# Notebook: a 94-residue minibinder against a histone-like protein from Bacteroides

The target was a putative histone-like DNA-binding protein from Bacteroides; the sequence may be one domain of it.

Target sequence: MGIPYKFKEINDNLSKDTKKKGGVHPIIKSREKLNTKALAEYIAGNDPLLRTEMELAITKTFSAIEKALKNGYTVALNDYGAFQLSAQFREDFNPEEPHRAESIEVKNVNFRASTKMKKRIGVSGFEKSER

Starting binder sequence: DDDDDEESFEKQFRAYQRLTRSHVKIVREARAKGISAKKPYKIATQLLRIEIDIFNAIDNGDLKKAKALLSKLVALLSDNASLFKDLLDKVKSA

Predicted structure:
């Protein structure tokens, strides 16, 4: 089973018409979303106790990542990737005022996959999506 | 200012997390030795489910719900203490 994809036309590039990329770019067509429980079932098979234990492990892991980020850490998970915060100014920020902690907010929790993880995922190949 | 309430809750929760892990271990050992443990297996699964719900409540900032769930966890452990003691005795003698 491969990664679902399709090609989508590049309309803005076509109006500029100097881009010779075949007029399309690939997009990933995700299947249904797996929630935490469904992900735990992916690990645990038919064993209800193991499924619940894995769900708890996932929950604890993300609770710990959130706590670490709140305390100013970046969380690097071996050969999988790293979690990192980004910041932005609040919508009501007046640039004429002093820059203080109250002037900013969290923009995103970012995850940057490692090169090893991206390579492993790509090995599974791609499959054209009807959607 | 409810810092003492939060510290007391966290200390109590950590203690009952350890007890929950002990109960899961007993059930796993029984299974590995072929000892029938249908009801303890179900209870251990329920204990883990409640612990998940407590973490979710804490992450959502709902301390009132987290405390109610902890009380439920404590009651489930208490109500089944003799069941798990009996299972542990079987596991140790096998």

All structures and outcomes below were computed, not measured, so experiments could tell a different story.

## The site

The binder faced a mostly helical patch of the target, running from Asp47 in a loop to Glu66. It mixes greasy residues (Pro48, Leu49, Leu56) with acidic ones (Asp47, Glu53, Glu55, Glu66), plus Lys60 and small polar residues such as Thr52 and Ser63.

Two binder helices covered it. On helix 1, Arg28 and Arg31 formed salt bridges with target Glu53 and Asp47. On helix 2, Tyr41 lay near Asp47 and Leu49, Leu48, Ile52 and Phe55 lined the middle, and Asp59 reached Ser63 at the far end.

Each round was compared with the baseline, the best design so far. A design that improved on it became the new baseline; otherwise the baseline stayed as it was.

## Round 1: Glu51Arg

Replacing Glu51 with Arg gave a poorer predicted binder. On helix 2, Glu51 had packed against target Leu56 and formed a salt bridge with target Lys60. Arg51 kept the packing but put a positive charge near that lysine. Repulsion between like charges probably explains the loss. The baseline stayed.

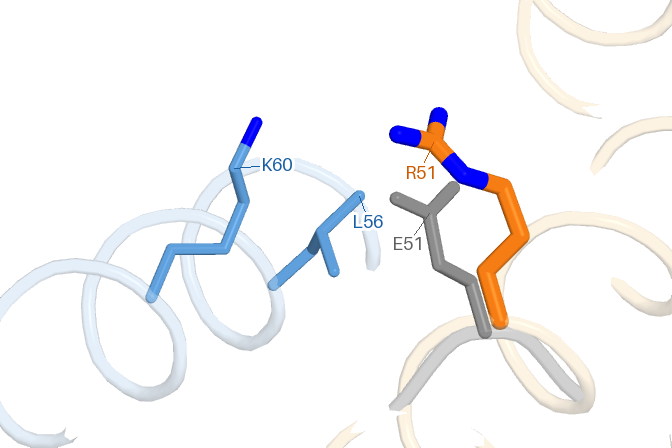
Close-up of Glu51Arg, with the old side chain gray, the new one orange and the target's Leu56 and Lys60 blue. The close-ups each come from a single predicted structure, whose polar contacts are dashed; some don't hold up in repeat predictions, and the text doesn't count them.

## Round 2: Arg49His

With His in place of Arg49, the modelled interaction got weaker. Arg49, also on helix 2, had formed a salt bridge with target Glu55. His49 instead packed against target Thr52 and hydrogen-bonded to it. The lost salt bridge may have mattered, but the contacts alone do not prove it. Arg49 was kept.

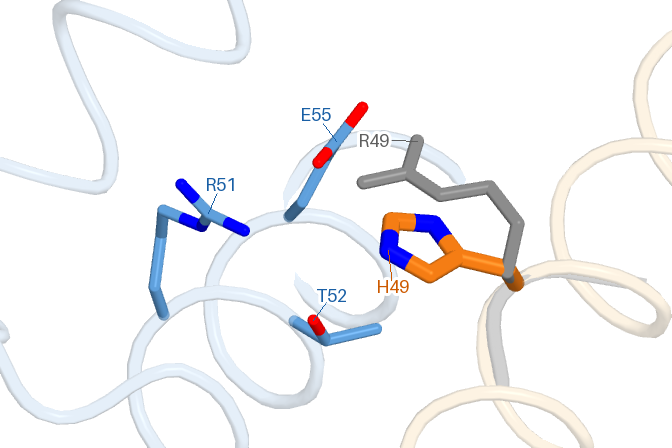
Close-up of Arg49His, with the target's Arg51, Thr52 and Glu55.

## Round 3: Arg31Lys

Exchanging Arg31 for Lys left predicted binding about the same. The helix 1 side chain formed a salt bridge with target Asp47 before and after. Both residues are long and positively charged, which likely explains the near tie. The baseline kept Arg31.

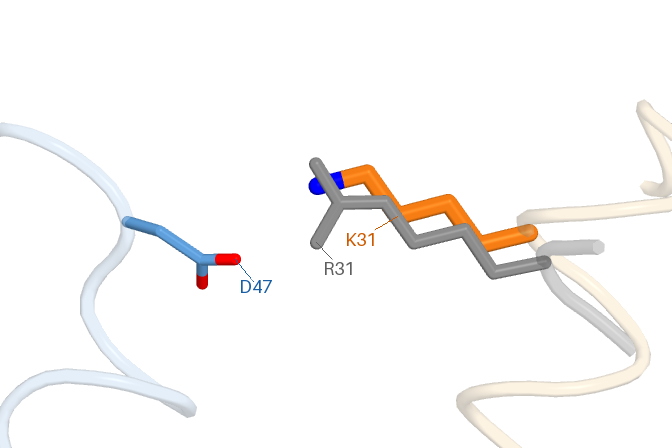
Close-up of Arg31Lys, with the target's Asp47.

## Round 4: Thr45Ile

Ile at position 45 made a better predicted binder, and this design became the new baseline. Thr45, on helix 2, had packed against target Thr52. Ile45 packed against target Pro48 and Leu49 instead, and binder Val24 on helix 1 also came into contact with Leu49. A larger, fully nonpolar side chain plausibly suits this greasy corner better than Thr.

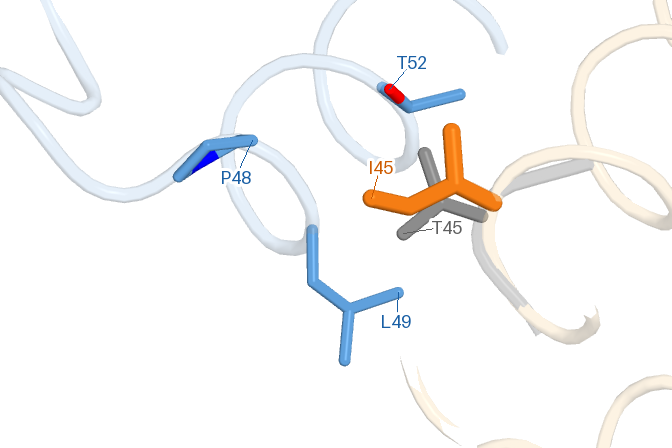
Close-up of Thr45Ile, with the target's Pro48, Leu49 and Thr52.

## Round 5: Arg28Tyr

Replacing Arg28 with Tyr produced no clear change in predicted binding. In the baseline, Arg28 on helix 1 packed against target Leu49 and formed a salt bridge with target Glu53. Tyr28 held the packing and swapped the salt bridge for a hydrogen bond to Glu53, while binder Val27 gained contact with Leu49. These gains and losses may roughly cancel. Arg28 stayed.

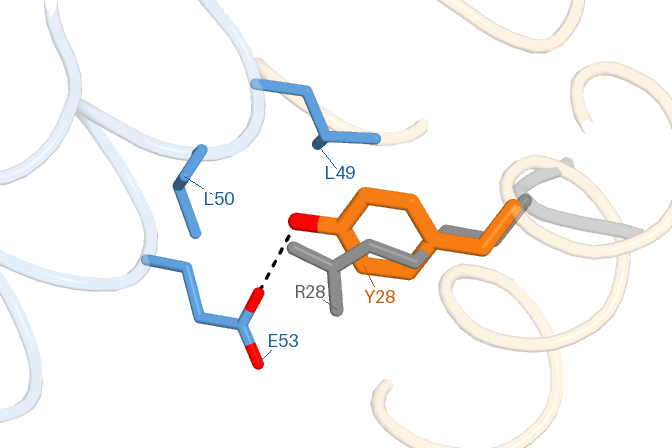
Close-up of Arg28Tyr, with the target's Leu49, Leu50 and Glu53.

## Round 6: Ile52Leu

Leu in place of Ile52 weakened the modelled interaction. Ile52, in the middle of helix 2, packed against target Glu55 and Leu56. Leu52 kept both contacts and added Thr59. Nearby, binder Glu51 regained its salt bridge with Lys60, and Phe55 touched Thr59 and Ser63 but lost Leu56. That lost greasy contact may have outweighed the gains, though the contact list does not settle it. Ile52 was retained.

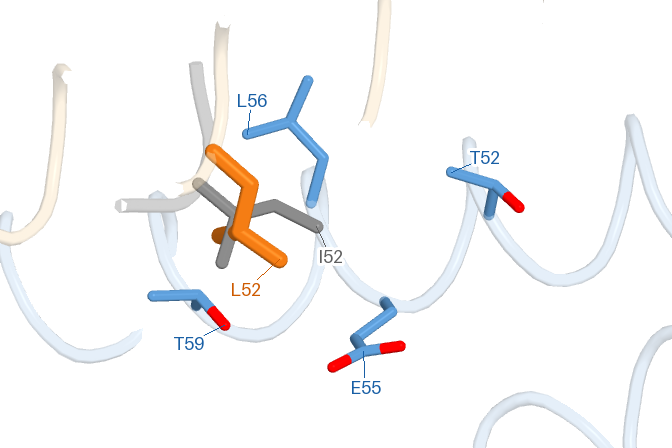
Close-up of Ile52Leu, with the target's Thr52, Glu55, Leu56 and Thr59.

## Round 7: Gln17Glu and Val24His

This pair of helix 1 replacements, Gln17 to Glu and Val24 to His, gave a poorer predicted binder. Gln17 had made only slight contact with target Lys60, whereas Glu17 formed a salt bridge with it. Val24 had packed against target Leu49, and so did His24. A more polar side chain against leucine is a possible cause, but the two changes were not tested apart. The baseline stood.

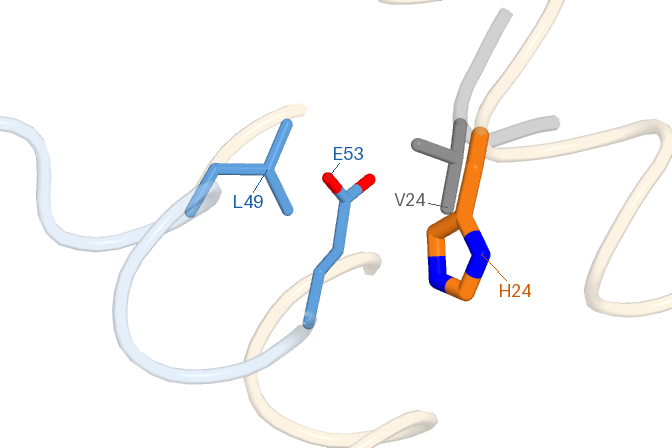
Close-up of Val24His, with the target's Leu49 and Glu53.

## Round 8: Lys25Arg and Arg49Lys

Changing Lys25 to Arg and Arg49 to Lys together left the prediction about level with the baseline. Position 25, on helix 1, had no lasting contact with the target in either form. Position 49 made only a glancing contact with target Thr52 in both. Positive charge was preserved at both sites, in keeping with the small effect. Neither replacement was carried forward.

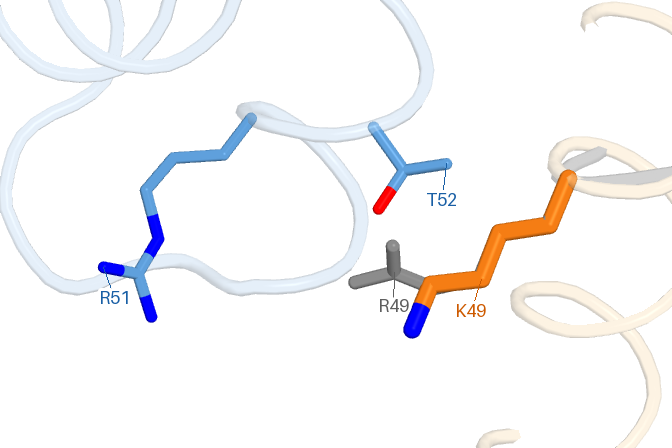
Close-up of Arg49Lys, with the target's Arg51 and Thr52.

## Round 9: Leu48Phe and Asp59Glu

Replacing Leu48 with Phe and Asp59 with Glu, both on helix 2, made a poorer predicted binder. Leu48 had packed against target Thr52 and Glu53; Phe48 reached Leu49 and Leu56 as well. Glu59 kept the hydrogen bond to target Ser63 and the unfavorable closeness to Glu66. Elsewhere, Val24 lost Leu49 and Arg31 lost its salt bridge with Asp47. The bulkier Phe may have disturbed those neighbors, but the pair cannot be untangled. The baseline was unchanged.

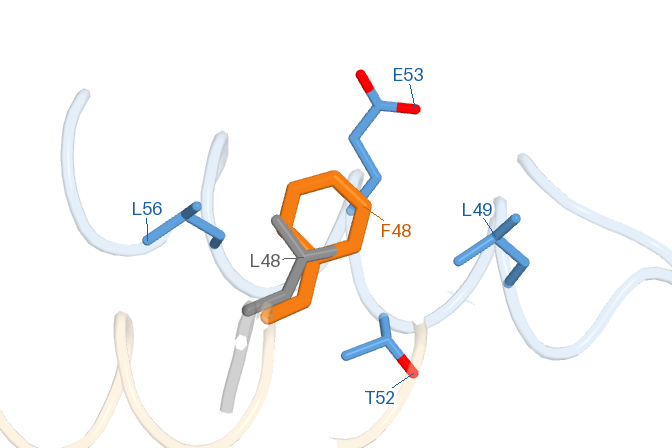
Close-up of Leu48Phe, with the target's Leu49, Thr52, Glu53 and Leu56.

## Round 10: Glu51Ala

Trimming Glu51 to Ala made little difference to predicted binding. In this baseline Glu51 packed against target Leu56 without its earlier salt bridge to Lys60. Ala51 still packed there, and binder Phe55 gained contact with Thr59. With no charge contact to lose, the small change is understandable. Glu51 remained.

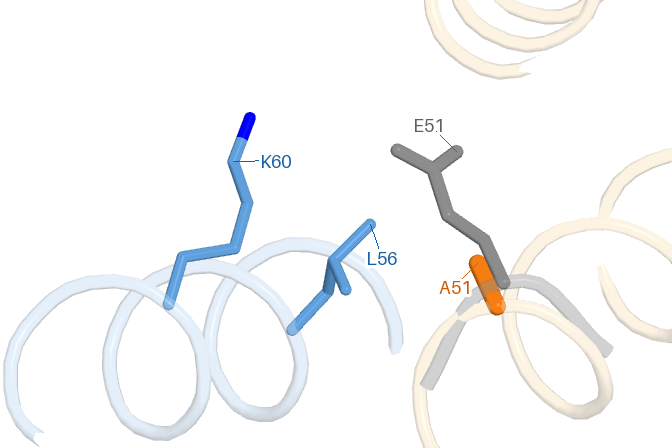
Close-up of Glu51Ala, with the target's Leu56 and Lys60.

## Round 11: Arg49Glu

Even with its charge reversed, by replacing Arg49 with Glu, the design was predicted to bind about as well as before. Both side chains only grazed target Thr52. Such slight contact probably leaves charge little influence here, so the weaker result for His49 in the earlier background remains unexplained. Arg49 stayed.

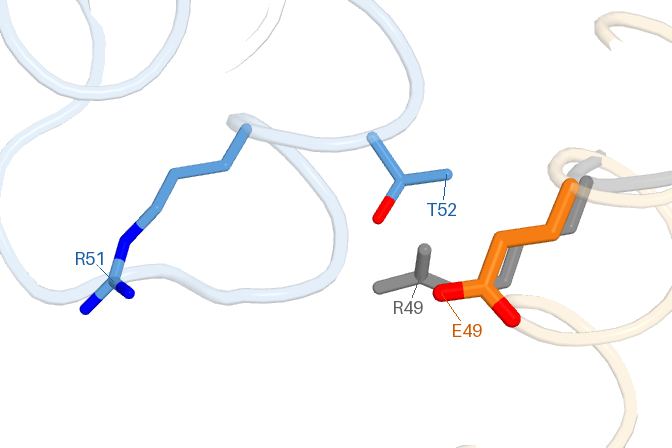
Close-up of Arg49Glu, with the target's Arg51 and Thr52.

## Round 12: Ile52Pro

Putting Pro at position 52 made the modelled interaction much weaker. Ile52 had packed against target Glu55 and Leu56; with Pro52, the model no longer placed the binder reliably, so no contacts can be read. Proline disrupts helices, and this site lies within helix 2, which likely accounts for the large loss. Ile52 was kept.

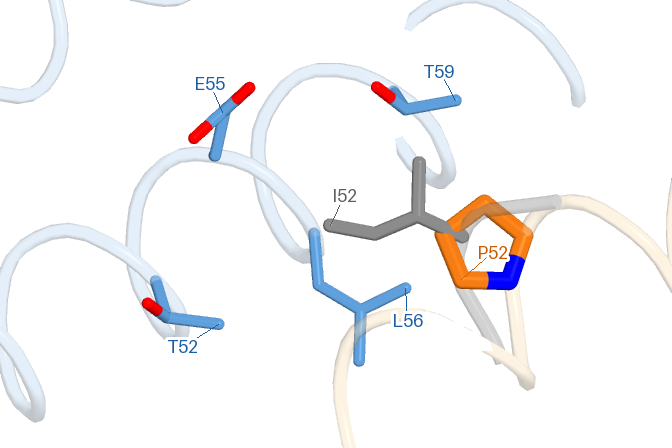
Close-up of Ile52Pro, with the target's Thr52, Glu55, Leu56 and Thr59.

## Round 13: Ile45Arg

Arg in place of Ile45 gave a poorer predicted binder. Arg45 still packed against target Pro48 and Leu49, and it added a hydrogen bond to the backbone of Pro48. Phe55 gained Thr59, but Val24 lost Leu49. A charged side chain is probably a weaker match than Ile for this nonpolar surface. Ile45 stayed in the baseline.

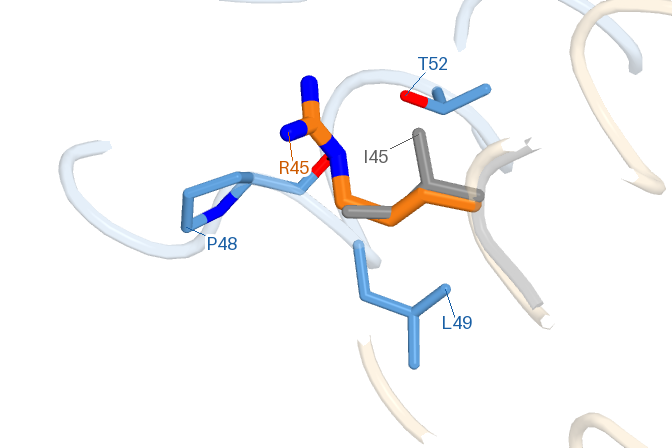
Close-up of Ile45Arg, with the target's Pro48, Leu49 and Thr52.

## Round 14: Ala44Gln

The modelled interaction weakened when Ala44 became Gln. Ala44, on helix 2, had only brushed target Leu49. Gln44 packed against that leucine, while Val24 lost its own contact with it. The larger polar side chain may have displaced a better greasy partner. Ala44 was retained.

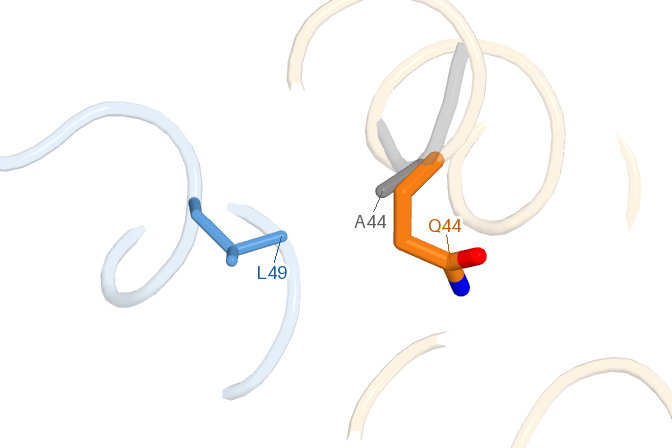
Close-up of Ala44Gln, with the target's Leu49.

## Round 15: Arg28Tyr and Tyr41Gln

Replacing Arg28 with Tyr and Tyr41 with Gln together made a better predicted binder, and the pair became the new baseline. Tyr28 again packed against target Leu49 and hydrogen-bonded to Glu53, with Val27 joining at Leu49. Gln41 kept the Leu49 packing but lost Tyr41's hydrogen bonds to Asp47 and the Leu49 backbone. The contacts do not explain the gain. Since Tyr28 alone had changed little, Gln41 probably contributed, by itself or in combination.

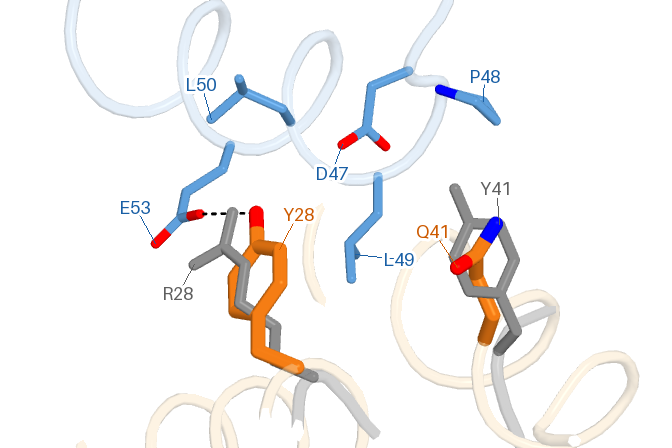
Close-up of Arg28Tyr and Tyr41Gln, with the target's Asp47, Pro48, Leu49, Leu50 and Glu53.

## Round 16: Arg31Tyr and Gln41Phe

Changing Arg31 to Tyr and Gln41 to Phe produced a much poorer predicted binder. Arg31 had formed a salt bridge with target Asp47; Tyr31 had no lasting contact. Phe41 packed against both Pro48 and Leu49, where Gln41 had packed against Leu49 alone. Losing the charge pair is a likely contributor, but Phe41's share is unknown. The baseline kept Arg31 and Gln41.

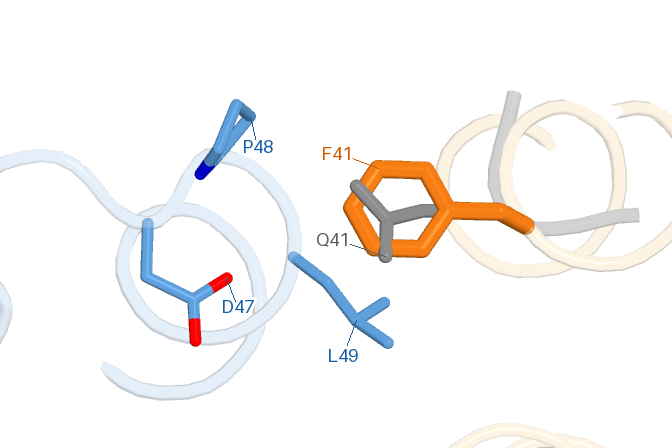
Close-up of Gln41Phe, with the target's Asp47, Pro48 and Leu49.

## Round 17: Asp59Tyr

Tyr in place of Asp59 made a poorer predicted binder. Asp59, on helix 2, had hydrogen-bonded to target Ser63 and packed against it, despite sitting near the like-charged Glu66. Tyr59 hydrogen-bonded to the backbone of Phe62 and Ser63 and packed against Ser63 and Glu66. Tyr28 and Phe55 also gained contacts, with Glu53 and Thr59. Nothing in these contacts explains the loss. Asp59 stayed.

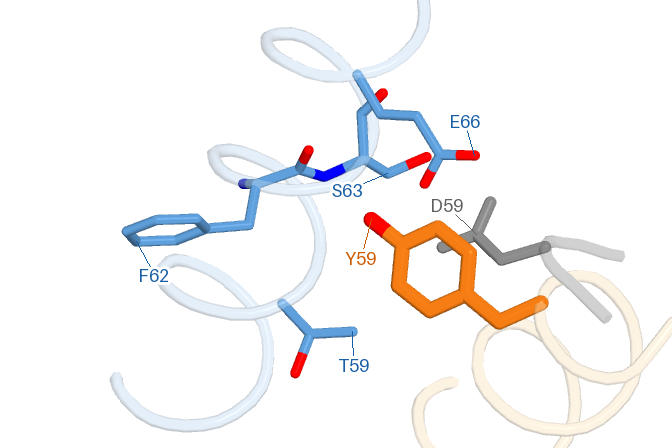
Close-up of Asp59Tyr, with the target's Thr59, Phe62, Ser63 and Glu66.

## The final design

The best design was the one from Round 15, carrying Thr45Ile, Arg28Tyr and Tyr41Gln. It was a far better predicted binder than the starting design, and its modelled interface was confident.

Final binder sequence: DDDDDEESFEKQFRAYQRLTRSHVKIVYEARAKGISAKKPQKIAIQLLRIEIDIFNAIDNGDLKKAKALLSKLVALLSDNASLFKDLLDKVKSA

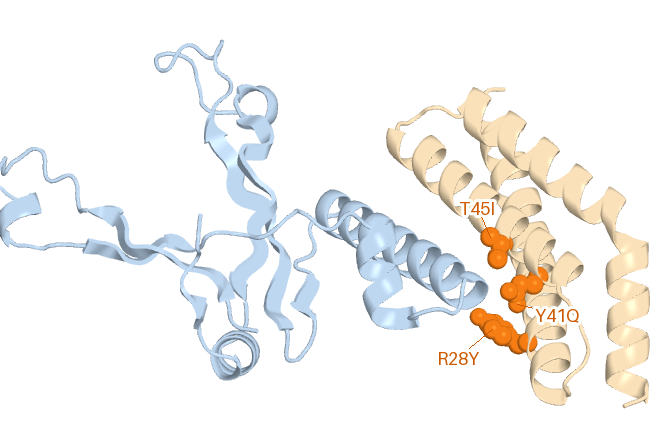
The whole final complex, with the target pale blue, the binder pale orange and the side chains that differ from the start shown as orange spheres.

## What this target wants from a binder

The predictions favor a nonpolar cluster around target Pro48 and Leu49. Position 45 carried the clearest lesson: Ile did better than Thr or Arg. Val24 and Val27 support the same patch, and small Ala44 was preferred to Gln.

Farther along helix 2, the predictions favor Ile at 52, where Leu was poorer and Pro much poorer. Leu48 and Phe55 also line this stretch; Phe at 48 was tried only alongside another change, so the case against it is uncertain.

Charge mattered unevenly. At 31, Arg and Lys both suited target Asp47, while Tyr appeared only in a much weaker double replacement. At 51, near target Lys60, Glu and Ala were similar and Arg was poorer, so positive charge is best avoided. Position 49 tolerated Arg, Lys or Glu, though His did worse in the earlier background. At 59, Asp was favored over Tyr, with Glu untested alone.

Tyr28 with Gln41 is favored as a pair, since Gln41 was never isolated. The broader lesson is that added contacts did not reliably mean stronger predicted binding: several replacements touched more of the target and still fared worse.